The target was the ribosome rescue factor SmrB from Shewanella baltica.

Target sequence: MNKDDDKEGLAMFSALIDGIKPITQNKRHFRTPLKTKQEIELKEQQLHANSYFSDTYQPLLPVQGPMRWLEEGVDSLELKRLRRGDYQPDLLLDLHGYRQSEAKLELAALIQACVKQQSLCCCIMHGYGSGILKQQVPMWLVQHPMVKAFHQAPKEWGGDAALLVLIDIGEQPHRR

Starting minibinder sequence: MREPAERLVEAVVAAYRSGTRRERRLEMLVVMLYFAYRREQGASPEEMRQLQYDFNELLIDRLRAERAAQ

Here is the predicted structure of the unmutated complex.
């Protein structure tokens, strides 16, 4: 006799199946549509992130010196510009305290936001923590088609605890 | 009475738009200190994630408004 609480769930399921919204009687006490929307958005973000970021990919990245990477075909001067702070990051993401699965999700969402906003540059603060994200974030970034370059951030943007990332926004921005 | 996040976003946008390199550095340090302050005040990982989501949404909205005003 432990199924009496299922009646409310069945009523909501039936309303969803009908495709009509007149029978939602508990809306004032219940935020199910909002929570369900957030769950759908999270699942979509996870599918999107998993389409780009493999945990087993082993890119050729520097072992010593500042972290840096440049996609083939991108002007090598872009690394110098990132290093000097010539690009202002428009979006910021602090991954301190995130688990890897959460960080992967948020990283993909950040890059998508940059493309939507026509933002050339973002700053990703991975911190020192356990060192796992410091190692993993660059390995994920090289796999993303919209990432053109990244470099360890200058001191004013977090230094060796952060990366400045150059994003491919499609159209040519007015750099200056 | 603006929320602290809104004031912080407005300061960052102003520094990015017209600030010197020193001003941008100072505003970034303020952002980092604010996040560190919230963590030291006991904000959970989930609270910190929500804070950053709200911060970035506000920042995006302000950047869109500035581009539309140009």
């Amino acid at each position: 006799m432990n199924k009496d609480d299922d009646k409310e769930g069945l009523a909501m399921f039936s309303a969803l199946i009908d495709g009509i919204k007149p029978i939602t009687q508990n809306k004032r006490h219940f935020r199910t549509p909002l929570k369900t929307k957030q769950e759908i958005e999270l699942k979509e973000q996870q599918l999107h992130a998993n389409s780009y970021f493999s945990d087993t990919y082993q890119p050729l990245l520097p072992v010593q010196g500042p972290m840096r990477w440049l996609e083939e075909g991108v002007d090598s001067l872009e690394l110098k510009r990132l290093r000097r702070g010539d690009y202002q990051p428009d979006l910021l993401l602090d991954l301190h305290g995130y688990r890897q699965s959460e960080a992967k999700l948020e990283l993909a969402a950040l890059i998508q936001a940059c493309v939507k906003q026509q933002s050339l540059c973002c700053c990703i603060m991975h911190g020192y923590g356990s060192g796992i994200l410091k190692q993993q974030v660059p390995m994920w970034l090289v796999q993303h088609p919209m990432v053109k370059a990244f470099h360890q951030a200058p001191k004013e943007w977090g230094g060796d605890a952060a990366l400045l990332v150059l994003i491919d926004i499609g159209e040519q921005p007015h750099r200056r | 009475m603006r929320e602290p996040a809104e004031r912080l976003v407005e300061a960052v946008v102003a520094a990015y738009r017209s600030g010197t390199r020193r001003e941008r550095r100072l505003e970034m340090l303020v952002v980092m200190l604010y996040f560190a302050y919230r963590r030291e005040q006991g904000a959970s990982p989930e609270e910190m994630r929500q804070l950053q989501y709200d911060f970035n949404e506000l920042l995006i909205d302000r950047l869109r408004a500035e581009r539309a005003a140009q």

All structures and binding changes were predicted computationally, and none was measured in the laboratory.

## Design 1: E27F

For the E27F variant, predicted binding to the target improved. The starting binder could not be placed reliably on the target, whereas F27, in binder helix 2, rested against target M12. An aromatic ring plausibly suited this nonpolar methionine better than a charged carboxylate did. This design became the parent, the running best on which further swaps were made.

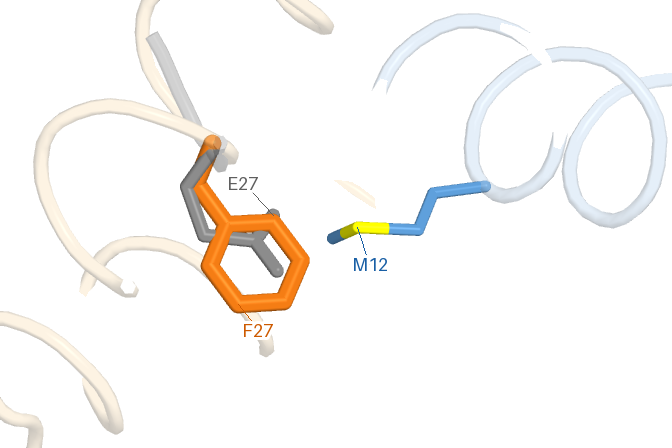
The E27F swap beside target M12, with the old binder superposed on the new pose, the old side chain in gray, the new one in orange and the target residue in blue. These views use one predicted model apiece and draw its polar contacts as dashes; the text goes by what most predictions agree on, which may be fewer bonds.

## Design 2: L26Y

L26Y was tried, and modelled binding held roughly steady. In helix 2, L26 had touched target D5, E8 and M12. Tyrosine added hydrogen bonds to the two acidic residues but gave up M12, and binder R22 lost its salt bridge to target E8. These gains and losses may have cancelled out. The parent was retained.

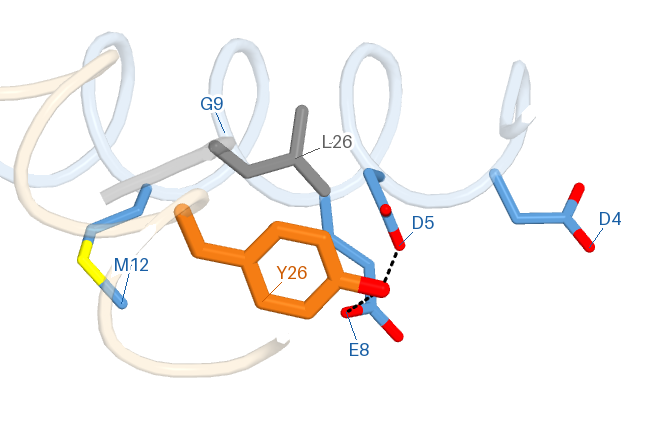
The L26Y swap with target D4, D5, E8, G9 and M12.

## Design 3: L29I, Y34F and R67E

Per the model, L29I, Y34F and R67E together sharply lowered affinity. In the parent, L29 and Y34 of helix 2 had contacted target G9 and F13, respectively, and R67 of helix 3 had formed a salt bridge with target D90. The variant had no dependable binding position. Placing a negative charge near D90 could have caused repulsion, but this effect was not separable from the other two swaps. The combination was discarded.

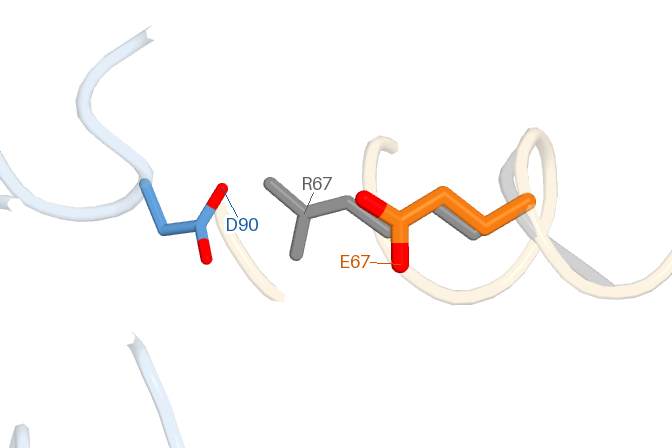
The R67E swap and target D90, with the old binder superposed on the new pose.

## Design 4: L26Y, M28F and Y34F

For the variant combining L26Y, M28F and Y34F, predicted binding improved greatly. All three lay in helix 2. M28 had contacted target L92, M125 and W157; phenylalanine kept these partners and also reached C123, E156 and G158. Binder Y26 left target M12 and hydrogen-bonded to the backbone of D5 and G9. Binder F34 only grazed target F13 and I20, whereas Y34 had sat against F13.

A broad, rigid ring at position 28 plausibly covered its largely hydrophobic patch better than methionine. L26Y alone had made little difference, but no single swap could be credited here. The triple variant became the parent.

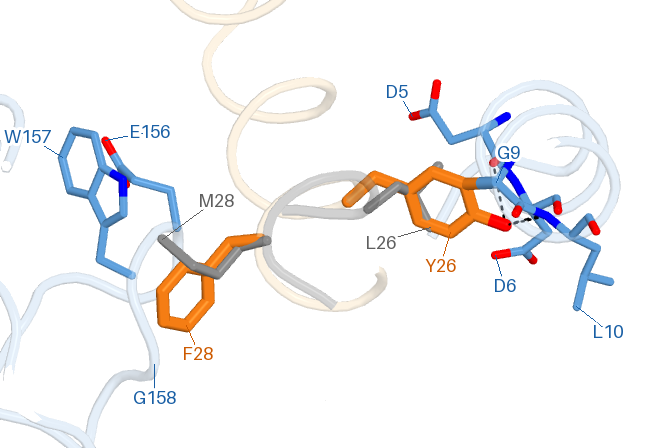
The M28F and L26Y swaps with target D5, D6, G9, L10, E156, W157 and G158.

## Design 5: L33Y

When L33Y was tried, modelled binding dropped. The helix 2 leucine had lain against target F13; tyrosine instead met G9 and L10 and hydrogen-bonded to the D6 backbone. The binder shifted, and its Y37 and I60 lost target F13 and Q117, respectively. The larger, more polar side chain may have fitted poorly beside F13. The swap was not kept.

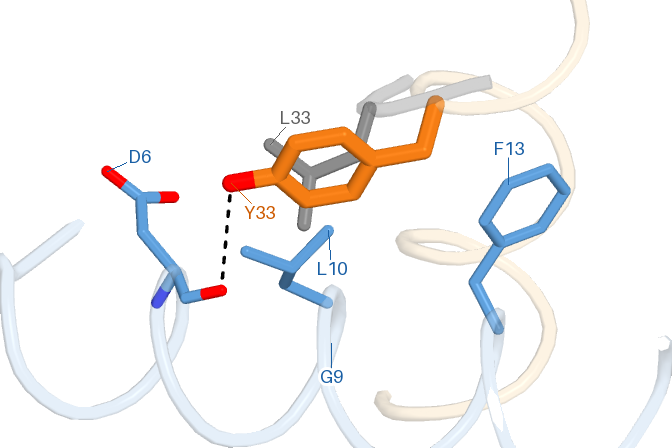
The L33Y swap with target D6, G9, L10 and F13.

## Design 6: Q50E

Per the model, Q50E probably did not alter affinity. Q50, in helix 3, had only brushed target P33, and glutamate found no consistent partner. Although some contacts changed elsewhere, this position seemed too peripheral for the added charge to matter. The parent stayed the same.

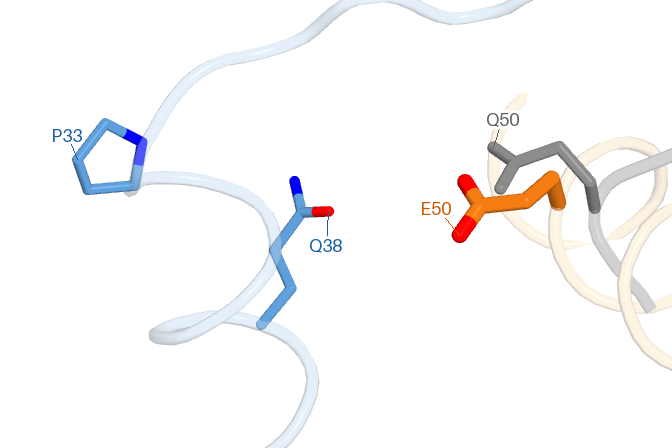
The Q50E swap with target P33 and Q38.

## Design 7: R25W

For the R25W variant, predicted binding deteriorated severely. R25, in helix 2, had rested on the target loop residues K155 and E156. The binder now adopted a different pose, with tryptophan against target G85, Y87, Q88, P89 and W157 and hydrogen-bonded to the G85 backbone. These contacts of the bulky indole apparently could not make up for the original arrangement, and the parent was kept.

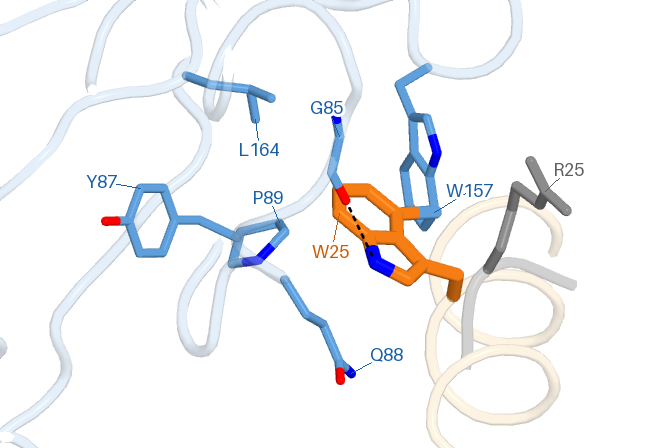
The R25W swap with target G85, Y87, Q88, P89, W157 and L164, the old binder overlaid on the new pose.

## Design 8: R25H

R25H was tried next, and computed binding fell. Histidine stayed against target E156 and hydrogen-bonded to the K155 backbone, but the binder moved, separating its Y26 from target D5 and its F27 from target M12. Together with R25W, this suggested that a long, flexible, positive side chain suited the neighborhood of E156 better than either ring. Arginine was retained.

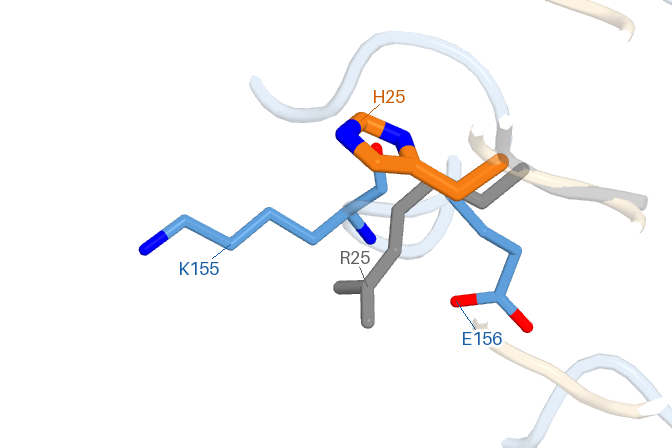
The R25H swap with target K155 and E156, the old binder overlaid on the new pose.

## Design 9: P45K

According to the model, P45K left affinity about the same. P45, in helix 3, had lacked a stable target contact. Lysine formed a salt bridge with target E102 and a hydrogen bond to the G97 backbone, but also approached the positive R99. Repulsion there may have offset the new attractions. The swap was not carried forward.

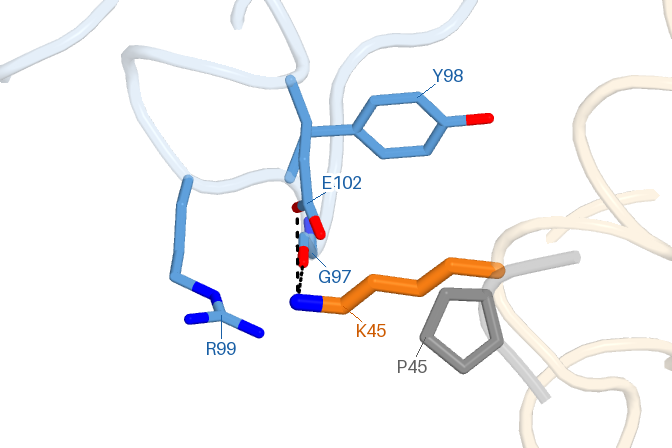
The P45K swap with target G97, Y98, R99 and E102.

## Design 10: R7E, Y26K and N56T

For the variant carrying R7E, Y26K and N56T, predicted binding deteriorated greatly. Binder R7, in helix 1, had lightly touched target M12, A15 and L16. Binder Y26 had hydrogen-bonded to the target backbone at D5 and G9, while N56, in helix 3, had contacted target L91 and bonded to the L92 backbone. No reliable complex emerged after the swaps. Losing those backbone bonds was a possible cause, although the individual effects remained unresolved. The parent was unchanged.

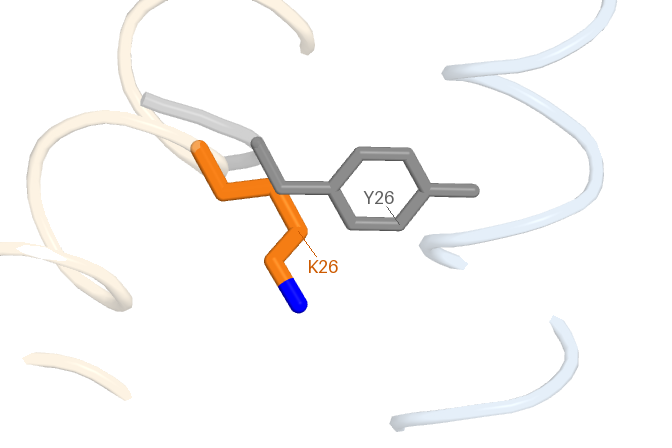
The Y26K swap, with the old binder superposed on the new pose.

## Design 11: V30H

With V30H, modelled binding held about level. V30, in helix 2, had skimmed target G9, M12, F13 and L16, and histidine made no lasting contact. The binder shifted, losing contacts with target D5 and M12 while gaining others with Y98, which perhaps compensated. Valine was kept.

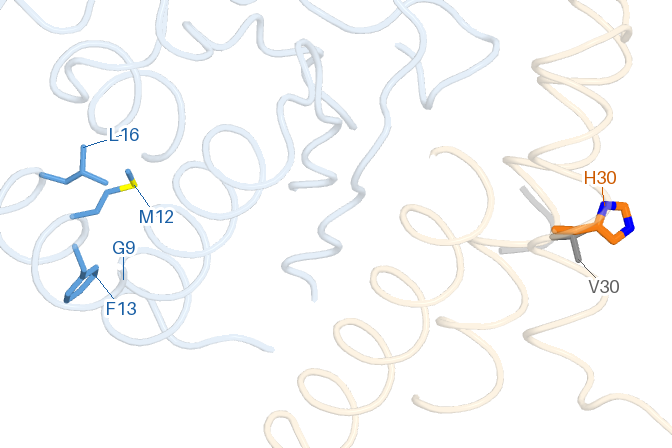
The V30H swap with target G9, M12, F13 and L16.

## Design 12: L63R

Per the model, L63R lowered affinity. Arginine preserved the helix 3 leucine's contact with target D90, adding a salt bridge to it and a hydrogen bond to the Q118 backbone. However, binder I60 lost its contact with target D90, and binder R64 lost its packing and backbone hydrogen bond with target Q117. The new bonds apparently did not repay the disturbance to these neighbors, so leucine remained.

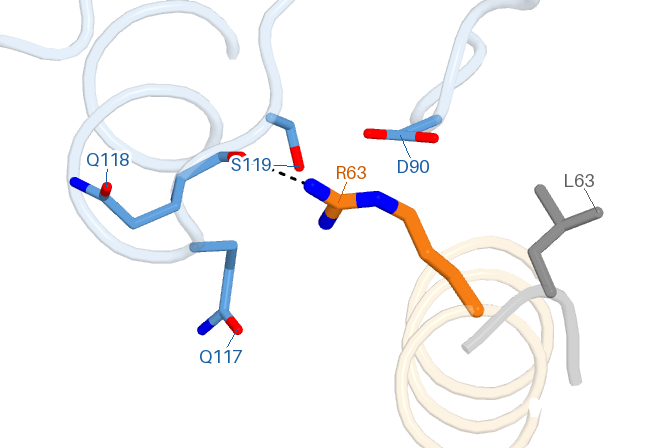
The L63R swap with target D90, Q117, Q118 and S119.

## Design 13: F28V

For the F28V variant, predicted binding weakened drastically. F28 had spanned target L92, C123, M125, E156, W157 and G158, whereas valine reached only W157. Binder helix 3 also lost contacts with target D90, D94 and Q117. Since valine is likewise nonpolar, this single swap suggested that the patch required size as well as hydrophobicity, consistent with design 4. Phenylalanine was retained.

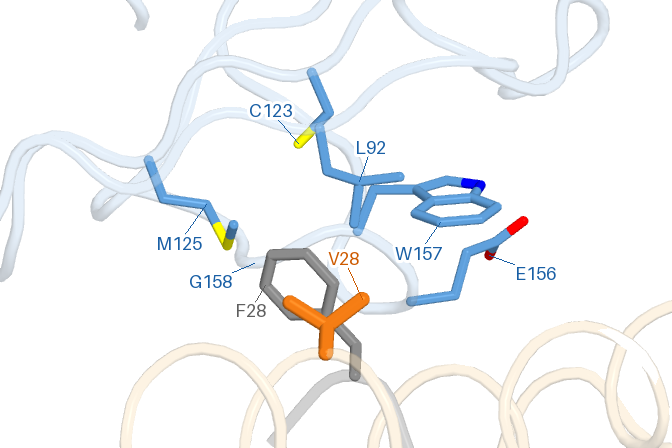
The F28V swap with target L92, C123, M125, E156, W157 and G158.

## Design 14: A15P

A15P was tried, and modelled binding rose. A15, in helix 1, had made no persistent contact, and proline only just reached target M12, so direct contacts did not explain the gain. Elsewhere, binder R7 gained target G19 and I20, and the backbone of binder Y16 bonded to target Q88, while helix 2 shed some contacts. Proline restricts the backbone and often disrupts helices, so it may have repositioned nearby residues. The swap was kept.

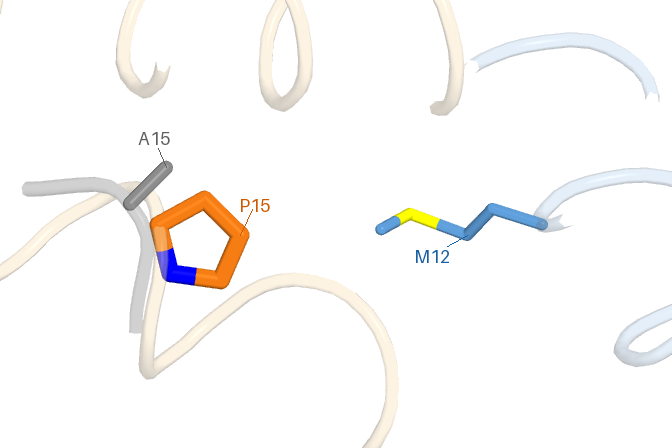
The A15P swap with target M12.

## Resulting binder and target preferences

Design 14 was the best overall. It carried A15P, L26Y, E27F, M28F and Y34F, had a confidently modelled interface, and was predicted to bind far better than the starting binder.

Final sequence: MREPAERLVEAVVAPYRSGTRRERRYFFLVVMLFFAYRREQGASPEEMRQLQYDFNELLIDRLRAERAAQ

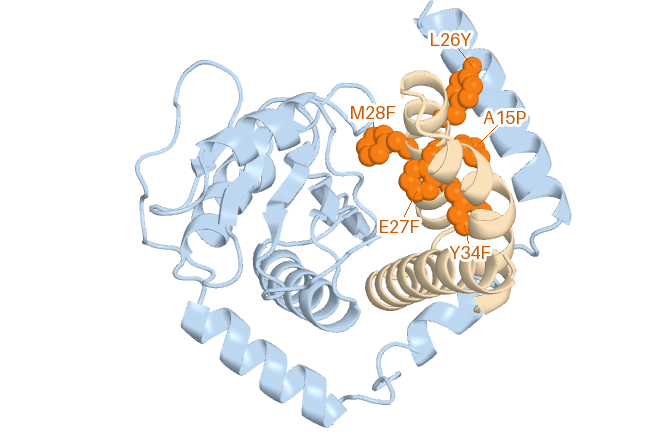
The whole final complex, with the target in pale blue, the binder in pale orange and side chains differing from the start as orange spheres.

The predictions favored a nonpolar face on binder helix 2. The clearest preference was for a large aromatic residue at position 28, against target M125 and W157. Phenylalanine also outperformed glutamate at position 27, finally lying against target L92 and W157. Binder L33, F34 and Y37 covered target F13.

Polar contacts surrounded this core, although most were not tested individually. Binder R21 and R25 met target E156, binder R22 and Y26 met target D5 and E8, and binder R39 paired with target D94. Binder Y16, N56 and R64 hydrogen-bonded to the target backbone at P89, L92 and Q117, respectively.

The predictions disfavored a small residue at binder position 28, rings at 25, tyrosine at 33 and arginine at 63, as well as both combinations containing an arginine-to-glutamate reversal. Added hydrogen bonds or salt bridges often brought no predicted benefit when they displaced existing contacts or approached a like charge.